# Shaping a minibinder against a Clostridium nitroreductase

Our target was a nitroreductase from Clostridium, possibly just one domain of it.

Target sequence: MNICAEEYKELKRKTEKKLREYPYYLISLENPGLKGSTRYDEVSTKTNSFNSTVENSVIDADYMKSMVNVINCVLDRLDSCSKRIIETAYFRDDILKEDVQAELMIDKNRYYRLKKKSLEKFMIVFR

Starting binder, 64 residues: SSIEEIAEKLLKIFDNPEIQEFIRKLAEKGDEELLEKIASLAEEMNDENYEELLDMIDEFDEEQ

In silico complex, binder last:
Amino acid sequence: MNICAEEYKELKRKTEKKLREYPYYLISLENPGLKGSTRYDEVSTKTNSFNSTVENSVIDADYMKSMVNVINCVLDRLDSCSKRIIETAYFRDDILKEDVQAELMIDKNRYYRLKKKSLEKFMIVFR
Amino acid sequence: SSIEEIAEKLLKIFDNPEIQEFIRKLAEKGDEELLEKIASLAEEMNDENYEELLDMIDEFDEEQ
């Protein structure tokens, strides 16, 4: 990656945040009414509030759909070991990295090398 | 020398060949500052410090 160390660290931090948010993008897209009212899911003939709520949900959904699509695209281009590392490191909080290392039959250094290399692919997309 | 003493200590702590080779390169170049930084990271080898160590290796290799 062709950036200075400070820029690298900031881009890394930004990228990791997006990856940790990915499960919540999925939850929000599956539950579009969480912030909005469900009272107008019946046939409603008038309300500016209804139209405003729907538009806000679409704007948020468009952003989250874009983020999910981009993250999925990068995930699908990773090898199976790298994909598993990203998924367990960022999308879940219930799996120990030592257990992942044993599952994949890799040592600690290889784990962190694959994690770094994979994260850098996301960093390129999110710069 | 202080450099050789630090390097010998770190080579006993790290059993990974990539990290050991980095330590040897730093000792050969006499880079006491980076060896001291590695020693500081080694005091608590959590995820963040391991990742910083790999970043240090990559930065060093790019500058060569």

The site was a helical surface rich in positive charge, where the target's Lys9, Lys12, Lys97, Lys108, Arg113, Lys115 and Lys116 surrounded its Asn109 and Tyr112. The binder met it mainly through helix 4. All structures and binding effects here were a model's best guesses, never measurements. Each mutant was compared with its parent, the best binder up to then.

## Met45→Gln + Ile57→Gln

With Met45→Gln + Ile57→Gln, the binder was predicted to bind far less readily. Gln45, in a loop, lost methionine's faint touch on target Lys108. Gln57, on helix 4, turned a graze of target Arg113 into a hydrogen bond, but binder Glu52 lost its salt bridge to target Lys9.

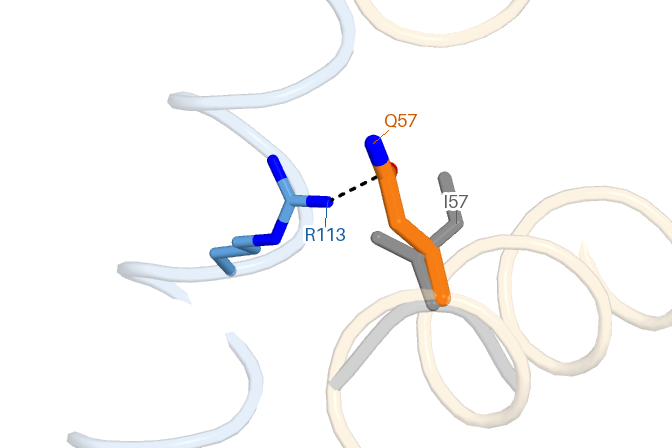
Ile57→Gln near Arg113, old binder overlaid on the new pose, with the old side chain gray, the new orange and target residues blue. In every panel, a dashed line is a polar contact in that particular model; the discussion ignores those that don't recur across predictions.

## Tyr50→Phe + Leu54→Phe + Glu62→Asp

Here Tyr50→Phe + Leu54→Phe + Glu62→Asp sharply lowered predicted binding. Without its hydroxyl, position 50 still lay against target Lys108 and Tyr112 but lost its hydrogen bond to Asn109. Phe54 reached that asparagine, though its ring could offer no such bond. Asp62 lost a marginal contact.

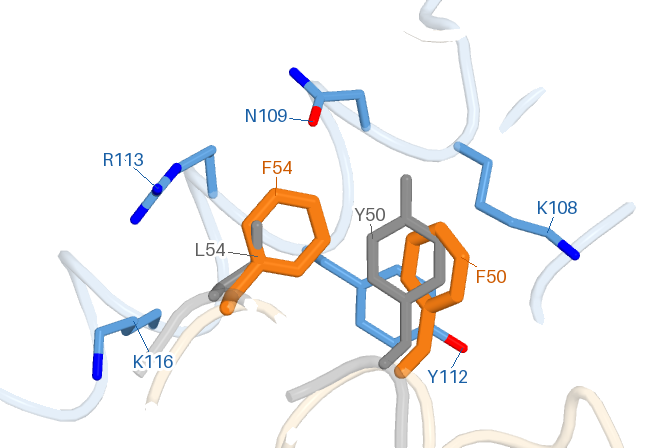
Leu54→Phe and Tyr50→Phe beside target Lys108, Asn109, Tyr112 and Arg113.

## Met45→Asp + Tyr50→Thr + Asp55→Glu

Following Met45→Asp + Tyr50→Thr + Asp55→Glu, the binder was expected to hold less tightly. Asp45 gained a salt bridge to target Lys108, while Glu55 traded target Lys116 for Lys12 and Tyr8. Little Thr50 reached only target Tyr112, perhaps the costlier effect.

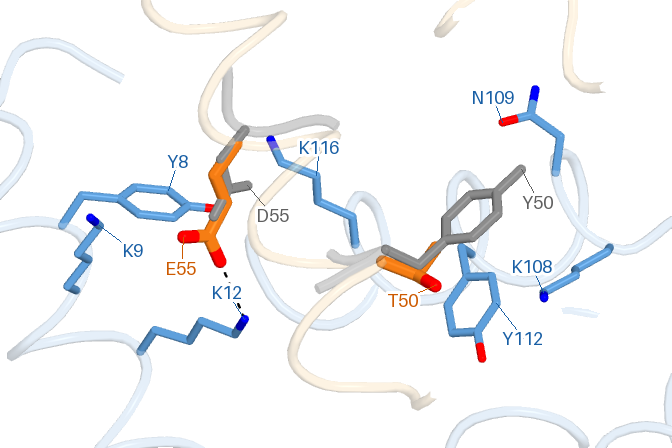
Asp55→Glu and Tyr50→Thr with target Tyr8, Lys12, Asn109 and Tyr112.

## Ser2→Arg + Asn46→Ser + Glu51→Phe

In silico, Ser2→Arg + Asn46→Ser + Glu51→Phe greatly reduced affinity, and the binder could not be placed reliably. Only Glu51 had made steady contacts, bridging target Lys12 and Lys115, so I suspected the loss of its charge.

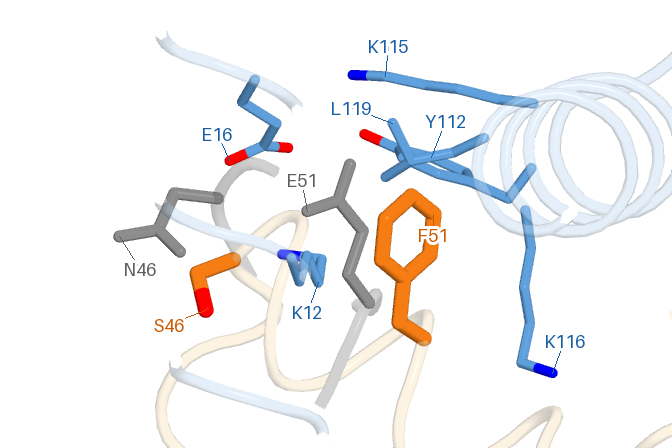
Glu51→Phe and Asn46→Ser with target Lys12, Tyr112 and Lys115.

## Tyr50→Val + Ile57→Asp

Carrying Tyr50→Val + Ile57→Asp, the binder engaged less readily in the model. It adopted another pose, with neither new residue in steady contact. Valine probably could not fill tyrosine's place across target Lys108, Asn109 and Tyr112.

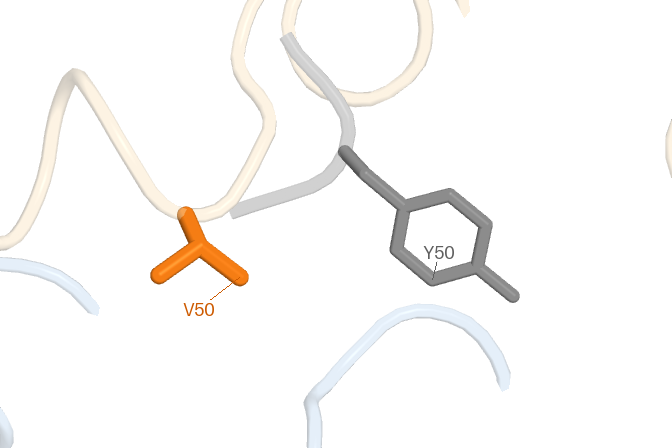
Tyr50→Val, with the old binder overlaid on the new pose.

## Glu18→Ser + Leu54→Arg

Glu18→Ser + Leu54→Arg lowered computed binding steeply, leaving no trustworthy pose. Glu18, on helix 2, had bonded to target Asn109 and Arg113, while Leu54 had rested on Tyr112 and Arg113. Removing an acid and adding a base plausibly clashed with this positive patch.

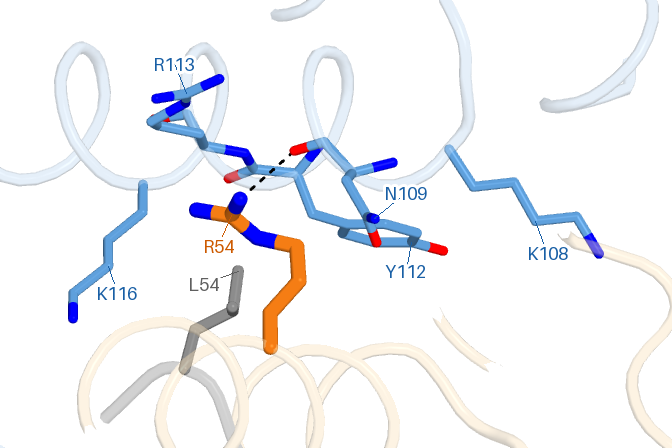
Leu54→Arg near target Tyr112, Arg113 and Lys116.

## Met45→Ile + Leu54→Val

After Met45→Ile + Leu54→Val, the predicted grip was much looser. Ile45 made no lasting contact. The shorter Val54 touched target Asn109 and Arg113 but lost Tyr112, against which binder Asp47 also stopped packing. Being hydrophobic was apparently not enough.

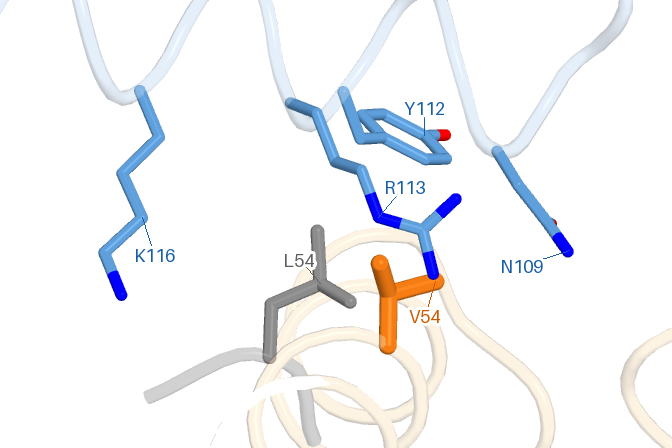
Leu54→Val beside target Asn109, Tyr112 and Arg113.

## Glu18→Asp + Leu54→His

In the calculation, Glu18→Asp + Leu54→His cut affinity severely, and the placement became uncertain. Aspartate kept the charge but may have fallen short of target Arg113, while histidine put a polar ring where leucine had packed. Either could have been responsible.

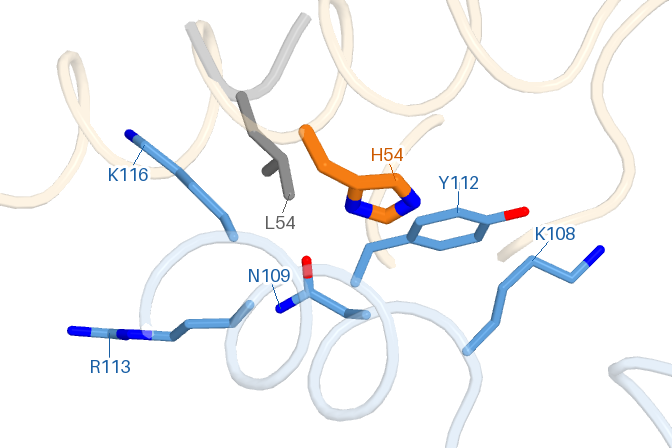
Leu54→His near target Asn109, Tyr112 and Arg113.

## Asn16→Ser + Met45→Gln + Asn46→Asp

With Asn16→Ser + Met45→Gln + Asn46→Asp, the binder was predicted to bind more readily and became the new parent. These loop contacts hardly explained why. Ser16 kept asparagine's hydrogen bond and packing with target Asn109, Gln45 only brushed Lys108, and position 46 still had no steady partner. Its added negative charge may have helped from a distance.

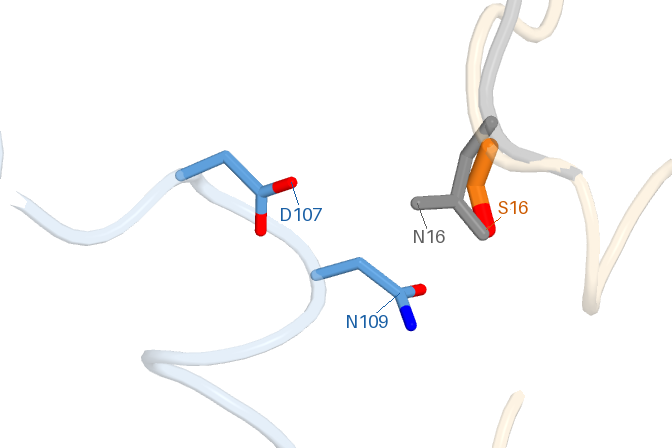
Asn16→Ser beside target Asp107 and Asn109.

## Asp47→Met + Ile57→Glu + Asp58→Glu

Here Asp47→Met + Ile57→Glu + Asp58→Glu heavily reduced modelled binding. The pose shifted, and none of the three held contact. Asp47 had bonded to target Lys97 and Tyr112, and Asp58 to Arg113 and Lys116, so helix 4 seemed to have lost two anchors.

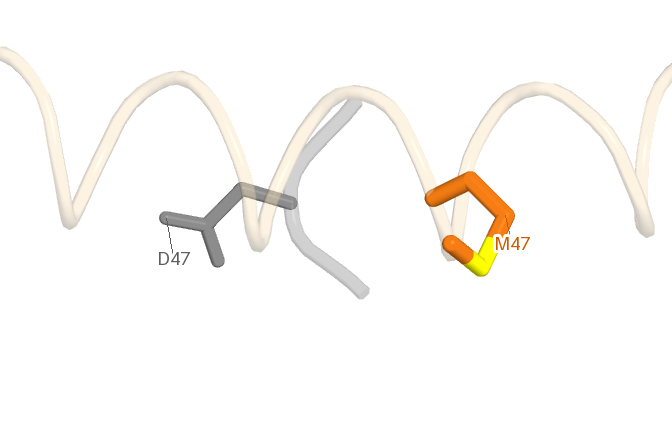
Asp47→Met, with the old binder overlaid on the new pose.

## Leu54→Phe + Asp55→Glu

Following Leu54→Phe + Asp55→Glu, binding was expected to be far weaker. This parent's Asp55 bridged target Lys12 and Lys116; glutamate gained Tyr8 but dropped Lys116. Phe54 again reached target Asn109, possibly crowding binder Tyr50, whose hydrogen bond there vanished. Binder Glu52 also lost its salt bridge.

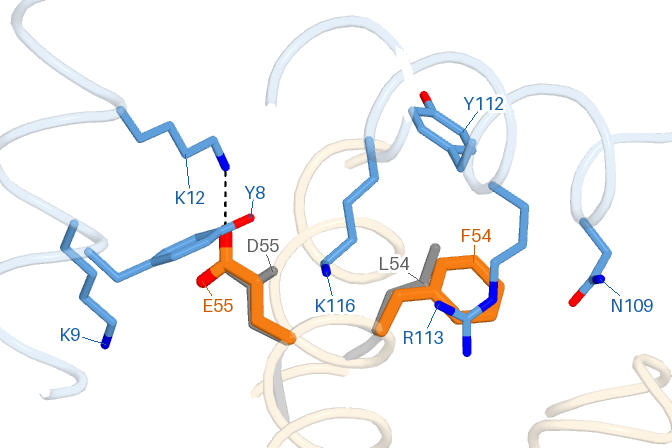
Leu54→Phe and Asp55→Glu with target Tyr8, Lys12, Asn109 and Lys116.

## Tyr50→Ala + Glu59→His

In silico, Tyr50→Ala + Glu59→His cost a great deal of affinity, and no dependable pose emerged. Glu59 had merely skimmed target Ala5, so losing tyrosine's ring and its hydrogen bond to target Asn109 was the likelier cause.

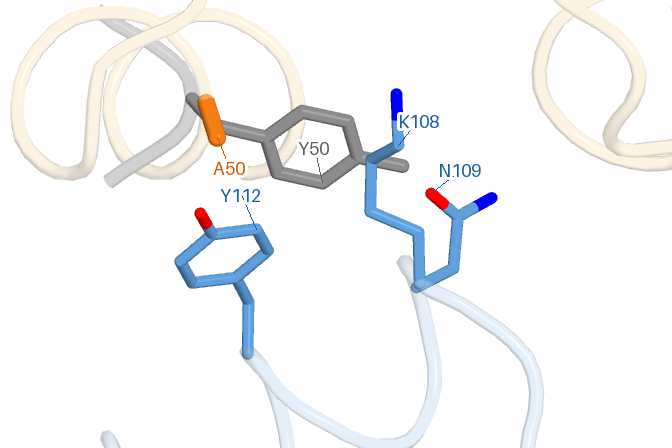
Tyr50→Ala near target Lys108, Asn109 and Tyr112.

## Lys9→Glu + Leu41→Tyr + Ile57→Glu

Bearing Lys9→Glu + Leu41→Tyr + Ile57→Glu, the binder was predicted to bind much less readily. Its positions 9 and 41, on helices 1 and 3, stayed off the interface. Glu57 gained a salt bridge to target Arg113, but binder Glu52 lost its own, and Ser16 stopped packing against target Asn109.

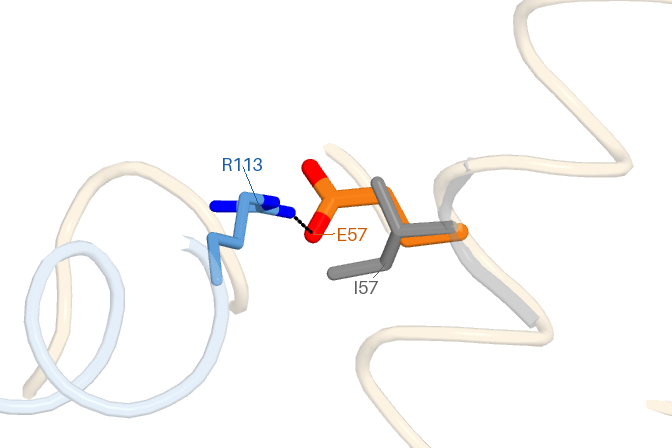
Ile57→Glu near target Arg113, with the old binder overlaid on the new pose.

## Ile3→Ala + Asp55→Phe

Ile3→Ala + Asp55→Phe raised predicted binding, and this mutant became the parent. Position 55 gave up its salt bridges to lay a ring against target Ala5, Tyr8 and Lys9, while binder Gln45 gained a hydrogen bond to target Lys108. Position 3 had no steady contact, so the new nonpolar packing was the likelier source, though never tested alone.

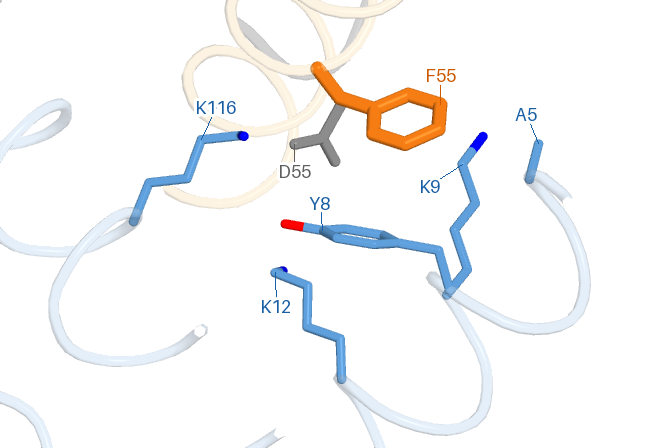
Asp55→Phe beside target Ala5, Tyr8 and Lys9.

## Glu52→Phe + Ile57→Gln

After Glu52→Phe + Ile57→Gln, the computed hold was far looser, with no convincing pose. Phenylalanine could not replace Glu52's salt bridge to target Lys9. Ile57 had scarcely met the target, though it might have supported the binder's own fold.

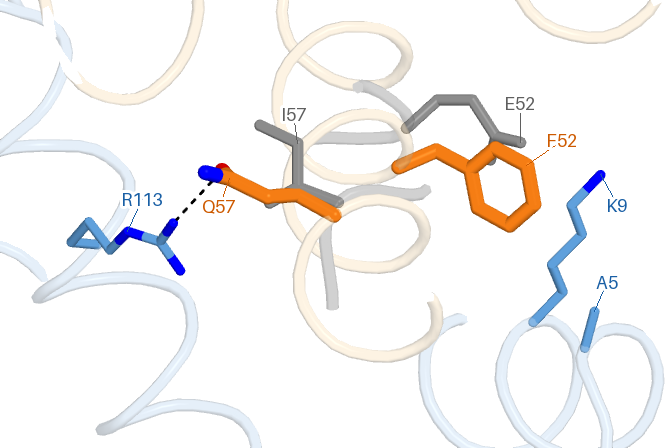
Glu52→Phe and Ile57→Gln with target Ala5, Lys9 and Arg113.

## Asp47→Gly + Phe55→Leu

In the model, Asp47→Gly + Phe55→Leu lowered affinity. Glycine only grazed target Tyr112, forfeiting aspartate's hydrogen bond there and its salt bridges to Lys97 and Lys115. Leu55 kept target Tyr8 but missed Ala5 and Lys9, and binder Gln45 lost its hydrogen bond.

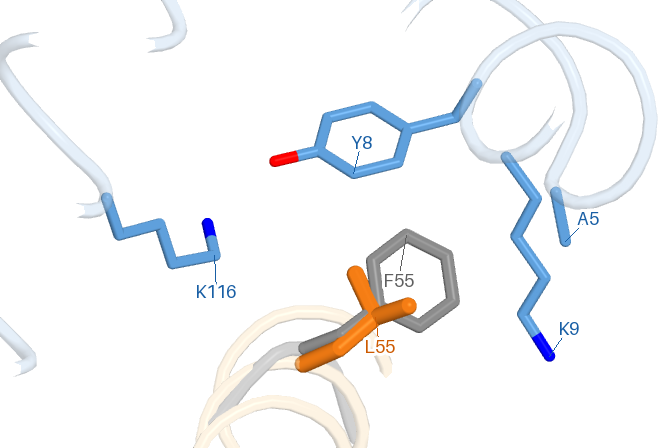
Phe55→Leu beside target Ala5, Tyr8 and Lys9.

## Glu51→Ile + Glu52→Phe

With Glu51→Ile + Glu52→Phe, the binder was expected to bind far less readily. Their salt bridges to target Lys9, Lys12 and Lys115 disappeared. In a different pose, Ile51 met target Tyr8 and Phe52 lay against Tyr112, Arg113 and Lys116, apparently a poor exchange.

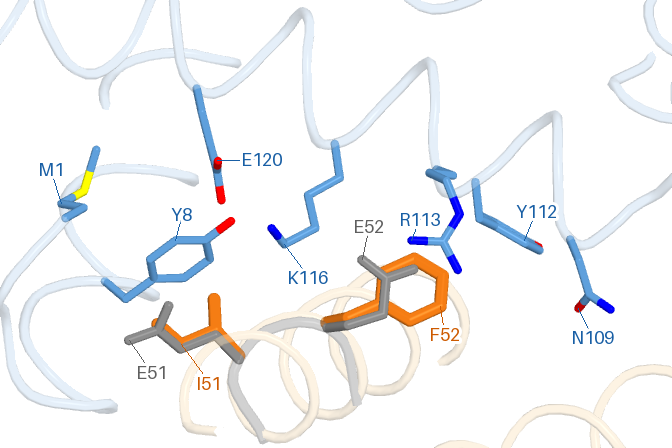
Glu51→Ile and Glu52→Phe with target Tyr8, Tyr112 and Arg113, old binder overlaid on the new pose.

## Glu51→Ile + Glu52→Phe + Ile57→Gln

Here Glu51→Ile + Glu52→Phe + Ile57→Gln drove predicted binding far below the parent's. The pose again moved, with Ile51 against target Tyr8 and Lys116, and Phe52 against Tyr112, Arg113 and Lys116. Gln57's hydrogen bond to target Lys9 did not appear to compensate for the missing acids.

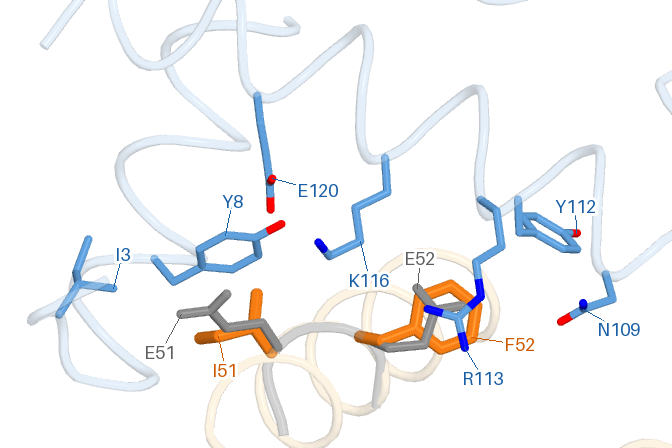
Glu51→Ile and Glu52→Phe with target Tyr8, Tyr112 and Lys116, old binder overlaid on the new pose.

## What this target wanted from a binder

The best design carried Ile3→Ala + Asn16→Ser + Met45→Gln + Asn46→Asp + Asp55→Phe. It was predicted to bind better than the starting binder, with a confidently modelled interface.

Final binder: SSAEEIAEKLLKIFDSPEIQEFIRKLAEKGDEELLEKIASLAEEQDDENYEELLFMIDEFDEEQ

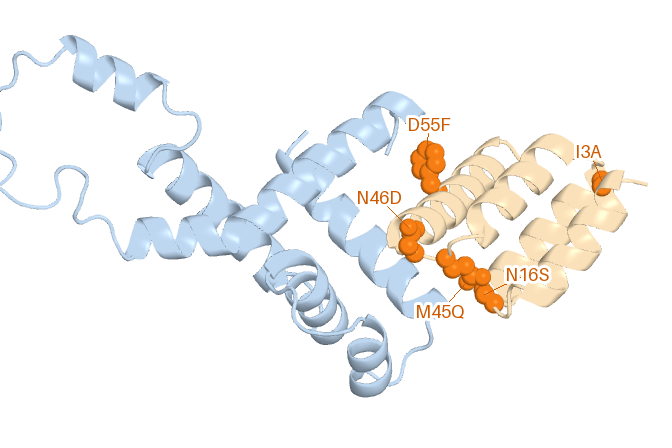
The whole final complex, target pale blue and binder pale orange, with side chains that differ from the start as orange spheres.

Changes always came in groups, so each position's role remained an inference. The predictions favored a closely fitted center: Tyr50, with ring and hydroxyl, at target Asn109 and Tyr112; Leu54 on target Tyr112 and Arg113; and aromatic Phe55 on target Ala5, Tyr8 and Lys9.

Around it, they favored acids facing the target's bases: Glu18 to Arg113, Asp47 to Lys97 and Lys115, Glu51 to Lys12 and Lys115, Glu52 to Lys9, and Asp58 to Arg113 and Lys116. The binder's polar loop residues Ser16 and Gln45 supplied hydrogen bonds to target Asn109 and Lys108.

They argued against replacing Tyr50 or Leu54, trading those acids for nonpolar residues, or making Ile57 polar, even when that earned a new bond.